Designing a minibinder for Borrelia recurrentis EbfC

The target is the nucleoid-associated protein EbfC from Borrelia recurrentis.

Target sequence: MAVNPLDFLKNMSNFKDNIDNIKKEISQIVVCGRAGSDVVVVEMNGEFVVKKILIKEDFFNDLDNEALEHMIKSAFNDAVFKVKEEIKSKTMGSIPFGI

Starting binder sequence: NKLARPILEMIAFLIQLARIMLDPDDALEFLTRLEGYILRFMEVAKDDPEIMKTARRSLATVRRLQRKARRRARAKRAAQ

A model of the two together, with the target as the first chain:
């Protein structure tokens, strides 16, 4: 379909405003990645910044470093997955690319 | 055009969104819509060489990411 330049220019500001709103929604994302029945919890925001890490010790008299390292890796990967899914939810079908 | 630079920045942001998409079929759909938008923008901005240079780079990046997404989609289906 041929582009009407005047119509495209008129709509550029609205498109920019829509994307700015999506940026704001993404910046407000907060998720918790979890491992080991909440032994490790990673709180992460929509910019992939870790805000908090919580590690419980009260259930693991025999937990070794390797098991804890696997739980930390798993909780981080779970947080990253959840942020990506939230971003997809806010963007797929919501971005008006026009014709 | 006063909106050309902000639109180029928006395009760069949308490219970064495409890079983090987990499902390659979703990424491909998103990238294809973004490609169409860049092409329409280039028709409007064609008289500005500096804007066109940046737009062409963005278009090339989108097309490389589309090829990557197609490979990932084939790999996903082969693993199923």
């Amino acid at each position: 379909m041929a582009v009407n330049p005047l119509d495209f220019l008129k709509n550029m500001s609205n498109f920019k405003d829509n994307i700015d709103n999506i940026k704001k929604e993404i910046s407000q994302i907060v998720v918790c990645g979890r491992a080991g029945s909440d032994v490790v919890v990673v709180e992460m925001n929509g910019e992939f910044v870790v805000k908090k890490i919580l590690i419980k010790e009260d259930f693991f008299n025999d937990l070794d470093n390797e098991a804890l390292e696997h739980m930390i890796k798993s909780a981080f990967n779970d947080a990253v997955f959840k942020v990506k899914e939230e971003i997809k939810s806010k963007t797929m079908g919501s971005i008006p690319f026009g014709i | 055009n006063k909106l050309a630079r902000p639109i180029l920045e928006m395009i760069a942001f949308l490219i970064q969104l495409a890079r983090i998409m987990l499902d390659p079929d979703d990424a491909l759909e998103f990238l294809t819509r973004l490609e169409g938008y860049i092409l329409r923008f280039m028709e409007v901005a064609k008289d500005d060489p500096e804007i066109m240079k940046t737009a062409r780079r963005s278009l090339a990046t989108v097309r490389r990411l589309q090829r990557k997404a197609r490979r990932r989609a084939r790999a996903k289906r082969a693993a199923q």

Every structure and binding outcome here comes from computation rather than experiment.

1. How is the thermodynamic favourability of binding affected by L22K? It is predicted to go down. In the starting design, Leu22 sits in the loop after the binder's first helix and rests against the target's Phe81 and Lys84. With lysine there, the binder cannot be placed reliably on the target. A likely reason is that the mutation removes a hydrophobic partner for Phe81 and brings a positive charge close to Lys84.

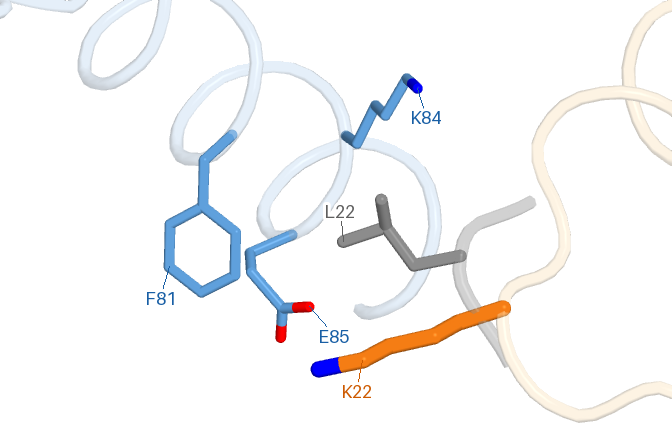
L22K beside the target's Phe81, Lys84 and Glu85, with the old side chain in gray, the new one in orange and target residues in blue. Dashes in these pictures mark polar contacts in a single prediction; the description keeps to bonds found in a majority of the models.

2. How would F13R change the binder's engagement with the target? It greatly weakens the predicted engagement. Phe13, on the binder's first helix, lies against the target's Ile19 and Lys23, and the arginine variant has no dependable binding position. An aromatic ring can cover both an isoleucine and the hydrocarbon stem of a lysine, whereas arginine probably fits that surface poorly and may repel the lysine's charged tip.

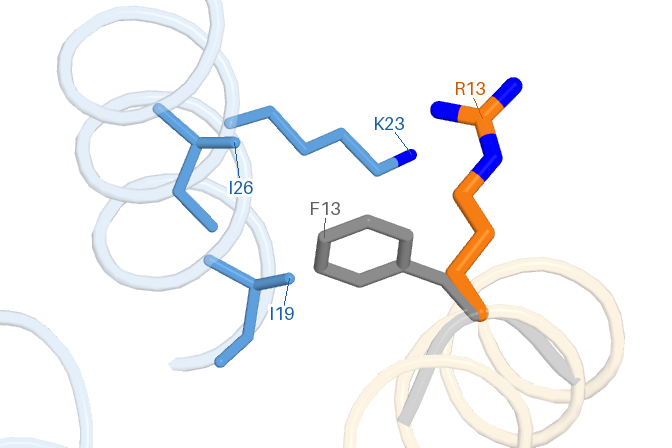
F13R laid onto the earlier design's pose, with the target's Ile19, Lys23 and Ile26.

3. Is F30K/E43H an upgrade? No, it is a predicted downgrade. Both positions are on the binder's second helix, where Phe30 meets the target's Met92, Ile95 and Phe97, and Glu43 touches the target's Val3. The new complex is too uncertain to read contacts from. Putting lysine against a hydrophobic patch looks costly, but this candidate cannot separate the two mutations.

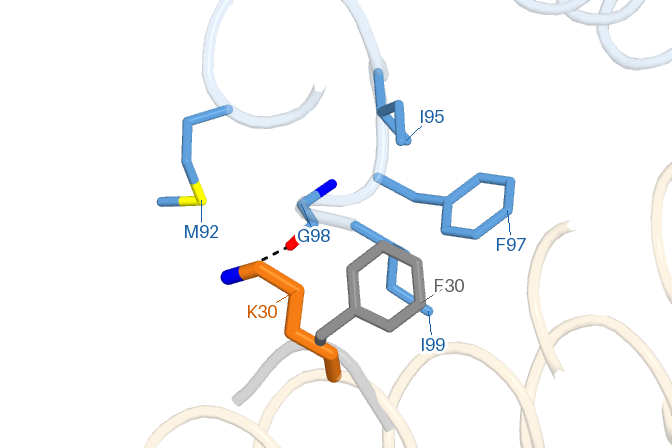
F30K with the target's Met92, Ile95, Phe97 and Ile99.

4. What does F41V do to the thermodynamic favourability of binding? The computed favourability drops. Phe41, on the binder's second helix, nestles against the target's Phe8 and Met12, and no trustworthy arrangement emerges once it becomes valine. Valine is still hydrophobic, so reach and shape probably matter here, and its branched side chain is also less comfortable in a helix.

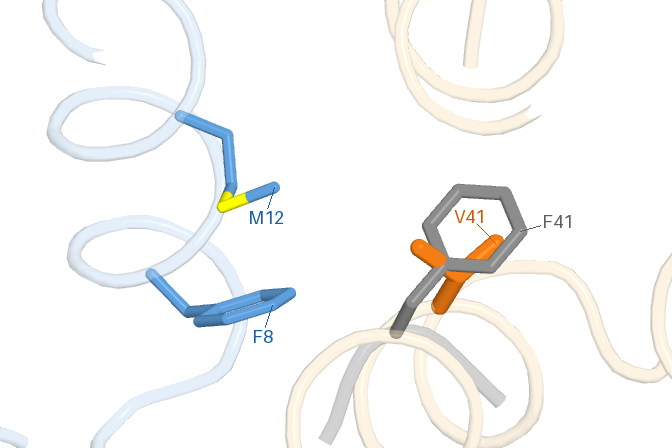
F41V with the target's Phe8 and Met12.

5. How would I7V/F13D alter engagement with the target? It weakens the modelled engagement. On the binder's first helix, Ile7 touches the target's Met12, while Phe13 covers the target's Ile19 and Lys23. Together the mutations shorten one side chain and replace a ring with a small acid, leaving the binder's placement unresolved. This pair alone does not tell us which is responsible.

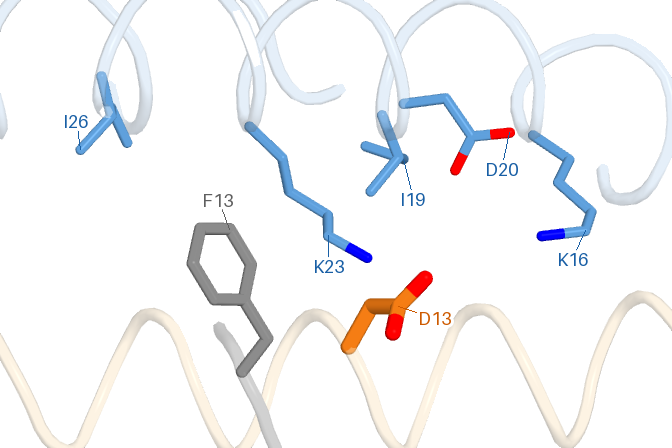
F13D with the target's Lys16, Ile19, Asp20, Lys23 and Ile26.

6. Is F13E an upgrade? No, the prediction is a downgrade. Glutamate at binder position 13 could in principle pair with the target's Lys23, but no convincing complex forms in the model. Since both a positive and a negative replacement fare worse, the shared problem is probably the loss of the ring's hydrophobic contact with the target's Ile19 and Lys23.

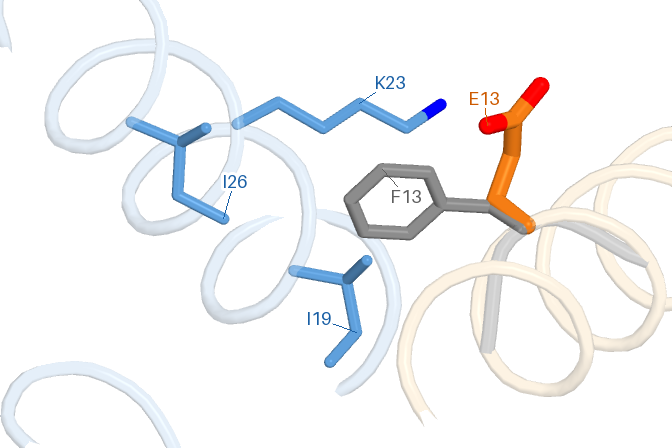
F13E laid onto the earlier design's pose, with the target's Ile19, Lys23 and Ile26.

7. How does the favourability of binding respond to A4Y? It is predicted to be essentially unaffected. Ala4, on the binder's first helix, only grazes the target's Met12, while tyrosine reaches the target's Leu9. Other contacts shift both ways: the binder's Tyr37 picks up the target's Met12 and Ile99, for example, but the binder's Phe30 loses the target's Met92. Gains and losses may cancel, and the starting design remains the current lead.

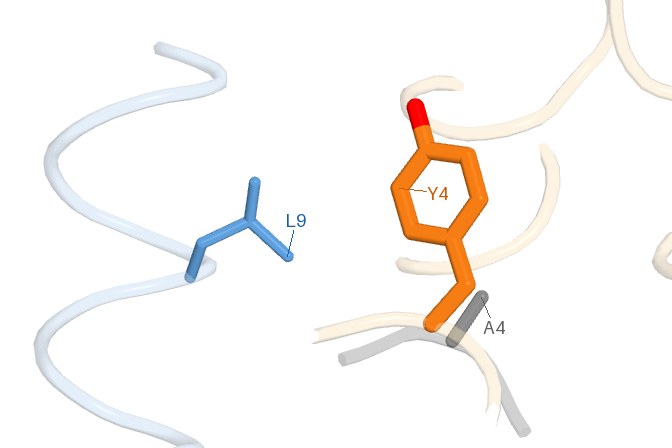
A4Y with the target's Leu9.

8. How would F30V change the binder's engagement? It is expected to weaken it. The binder's Phe30 spans the target's Met92, Ile95 and Phe97, and with valine the docking becomes uncertain. This time position 30 changes alone and gains no charge, which suggests that the patch needs a large hydrophobic side chain.

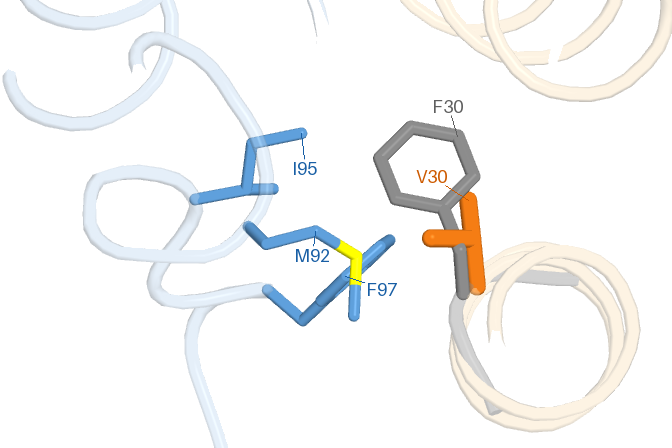
F30V with the target's Met92, Ile95 and Phe97.

9. Is I7V on its own an upgrade? Yes, it is a predicted upgrade. The binder's Ile7 touches the target's Met12, and valine keeps that contact while adding the target's Phe15. Farther along the first helix, the binder's Leu17 now meets the target's Ile26. Trimming one carbon may let the helix settle more snugly, and the result points to F13D as the liability in candidate 5. I7V is carried forward in the current lead.

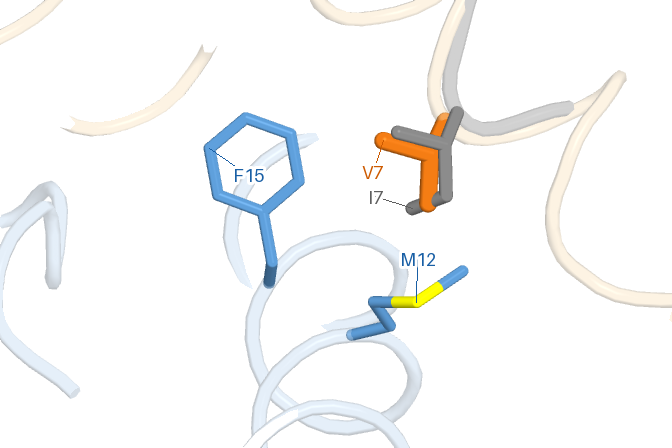
I7V with the target's Met12 and Phe15.

10. How is the thermodynamic favourability of binding affected by R40K? It goes down in the prediction. In the current lead, Arg40 on the second helix lies against the target's Val3 and Phe8 and hydrogen-bonds to the target backbone at Phe97 and Gly98. Lysine keeps the packing and adds the target's Ile99, but those bonds disappear, as does the contact between the binder's Leu17 and the target's Ile26. These losses may explain the drop in this particular design, without making arginine a general requirement.

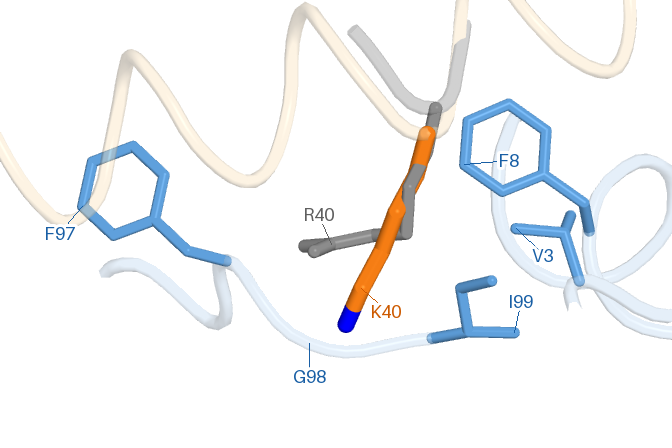
R40K with the target's Val3, Phe8, Phe97, Gly98 and Ile99.

11. What would M10S do to engagement with the target? It greatly strengthens the predicted engagement. Met10, in the middle of the binder's first helix, contacts the target's Phe15, Ile19 and Lys23, and serine keeps only Phe15 and Ile19. Elsewhere, the binder's Phe13 gains the target's Ile26, its Leu17 gains the target's Ile87, and its Tyr37 forms a hydrogen bond to the target's Asn11. Methionine may be propping the surfaces apart, so that a small residue lets its neighbours fit better. M10S joins I7V in the current lead.

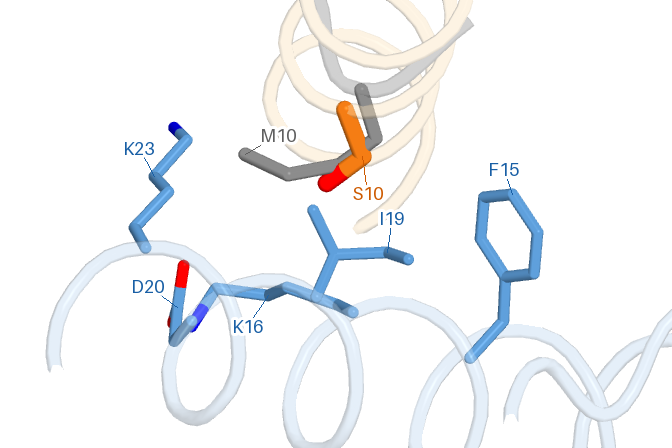
M10S with the target's Phe15, Lys16, Ile19, Asp20 and Lys23.

12. Is P6E an upgrade? No, it is computed to be more of a sidegrade. Proline and glutamate at this spot on the binder's first helix both lean on the target's Lys16, and no salt bridge appears there despite the opposite charges. Added packing between the binder's Asp26 and the target's Lys88 brings no clear benefit, so the current lead keeps Pro6.

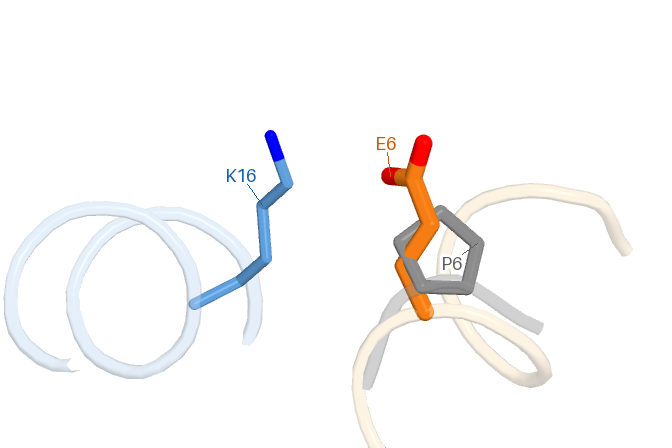
P6E with the target's Lys16.

13. What happens to the favourability of binding with N1L/S10W? It is predicted to fall sharply. Asn1, at the binder's tip, only brushes the target's Leu9 and Met12, whereas Ser10 is tucked against the target's Phe15 and Ile19. The double mutant has no well-defined position on the target. Crowding by tryptophan would fit the advantage of serine over methionine, although a contribution from N1L cannot be excluded.

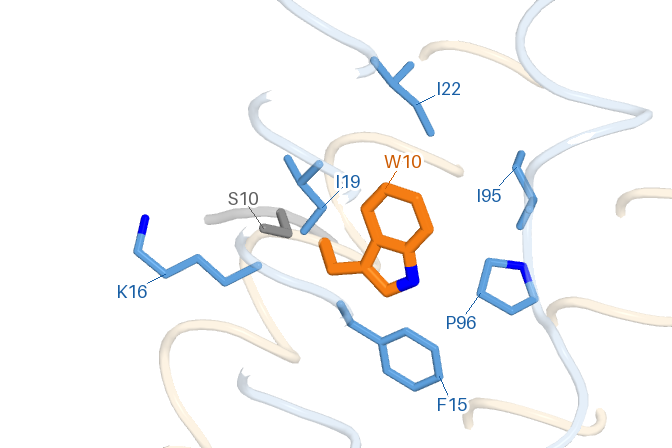
S10W with the target's Phe15, Ile19, Ile22, Ile95 and Pro96.

14. How would I11V change the binder's engagement with the target? It leaves the modelled engagement about the same. Both side chains reach from the binder's first helix to the target's Phe15, so isoleucine's extra carbon seems dispensable. A new contact between the binder's Val44 and the target's Pro5 makes no evident difference, and the mutation is not kept.

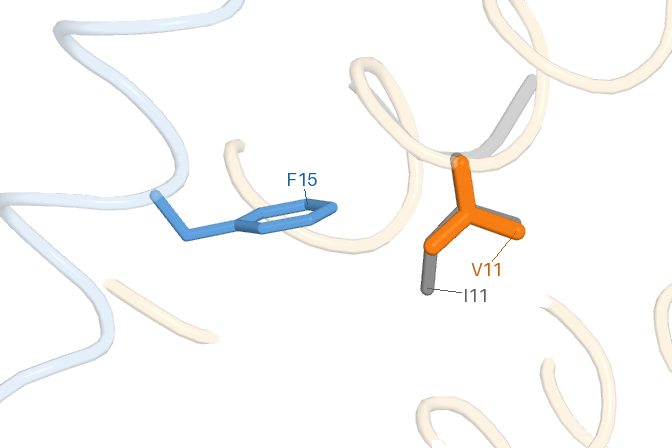
I11V with the target's Phe15.

15. Is R40K an upgrade now that the binder carries Ser10? No, it is more of a predicted sidegrade. Lysine again keeps the target's Val3 and Phe8 and adds Ile99, this time giving up a hydrogen bond to the target backbone at Gly98. Unlike in candidate 10, nothing is lost elsewhere, which may be why the same mutation is tolerated. The current lead retains Arg40.

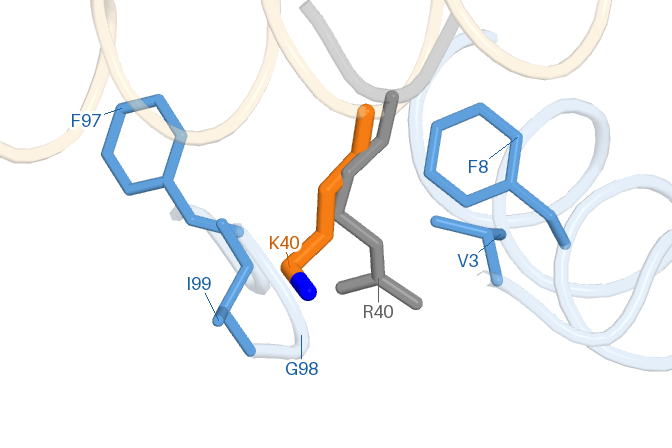
R40K beside the target's Val3, Phe8, Phe97, Gly98 and Ile99.

16. How is the thermodynamic favourability of binding affected by F13D alone? The computed favourability goes down. The binder's Phe13 now covers the target's Ile19, Lys23 and Ile26. Aspartate forms a salt bridge with Lys23 but abandons both isoleucines, and the binder's Leu17 loses the target's Thr91. The ion pair apparently cannot repay the missing hydrophobic contact, in keeping with the other charged replacements here.

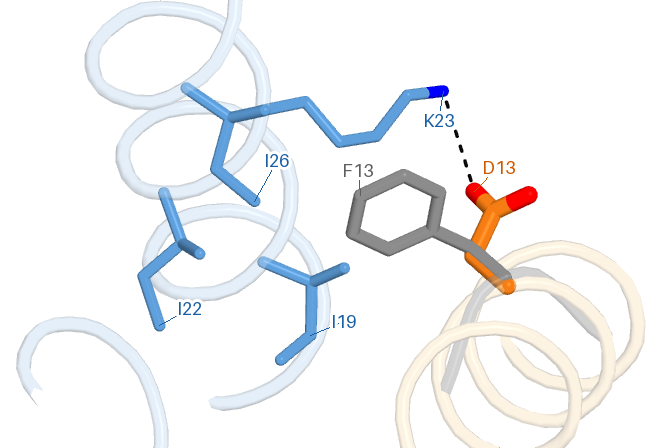
F13D with the target's Ile19, Ile22, Lys23 and Ile26.

17. How would L17A/R33K change engagement with the target? It strengthens the predicted engagement. On the binder's first helix, Leu17 touches the target's Ile26, Ile87 and Thr91, and alanine keeps only Thr91. On the second, replacing Arg33 with lysine moves its contact from the target's Phe97 to Ile95. The binder's Leu14, Leu34 and Tyr37 also release Phe97, while Leu14 gains the target's Thr91 and the binder's Met21 and Asp26 settle against the target's Lys88. The target's tail may be rearranging, but the contacts do not clearly explain the gain, and neither mutation can be credited alone. Both are kept.

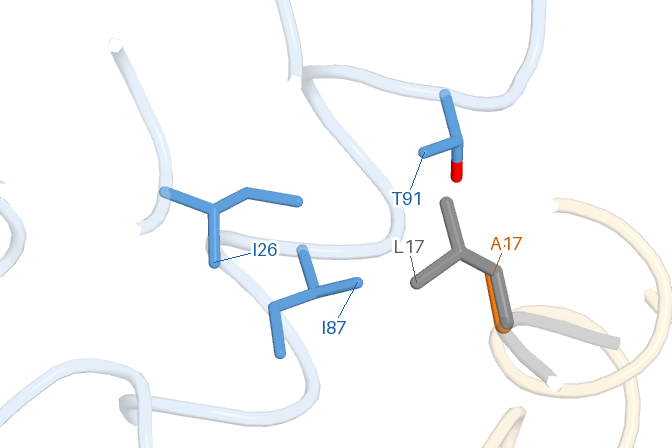
L17A with the target's Ile26, Ile87 and Thr91.

The best design overall is candidate 17, which carries I7V/M10S/L17A/R33K. Its interface is modelled with confidence, and its predicted binding is far better than that of the starting design.

Final binder sequence: NKLARPVLESIAFLIQAARIMLDPDDALEFLTKLEGYILRFMEVAKDDPEIMKTARRSLATVRRLQRKARRRARAKRAAQ

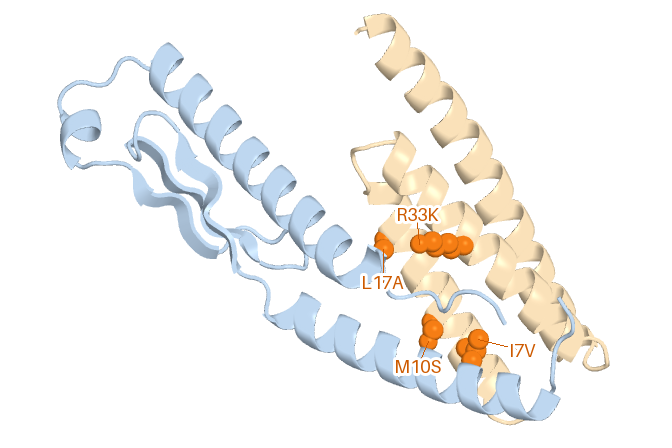
The whole final complex, with the target in pale blue, the binder in pale orange and the side chains that differ from the start as orange spheres.

Against EbfC, the predictions favor a largely hydrophobic face built from two helices and anchored by aromatic side chains. In the final model, the binder's Phe13 covers the target's Ile19, Lys23 and Ile26, its Phe30 meets the target's Thr91, Met92 and Ile95, and its Phe41 sits against the target's Phe8 and Met12. In the connecting loop, leucine is preferred to lysine at position 22, beside the target's Phe81 and Lys84.

Near the target's Phe15, the predictions favor less bulk: valine at binder position 7 and, above all, serine at position 10. Alanine at 17 and lysine at 33 are supported only as a pair. Polar contacts complete the interface, with the binder's Asp26 forming a salt bridge to the target's Lys88 and its Tyr37 hydrogen-bonding to the target's Asn11, though neither is tested by mutation. Arginine at binder position 40 bonds to the target's tail backbone and is the safer choice, since lysine matches it in only one setting.

The predictions argue against a charge at binder position 13, even one that can make a salt bridge, and against shrinking the rings at 30 or 41 to valine. Lysine at 30 and tryptophan at 10 also look unfavourable, although each is seen only alongside another mutation.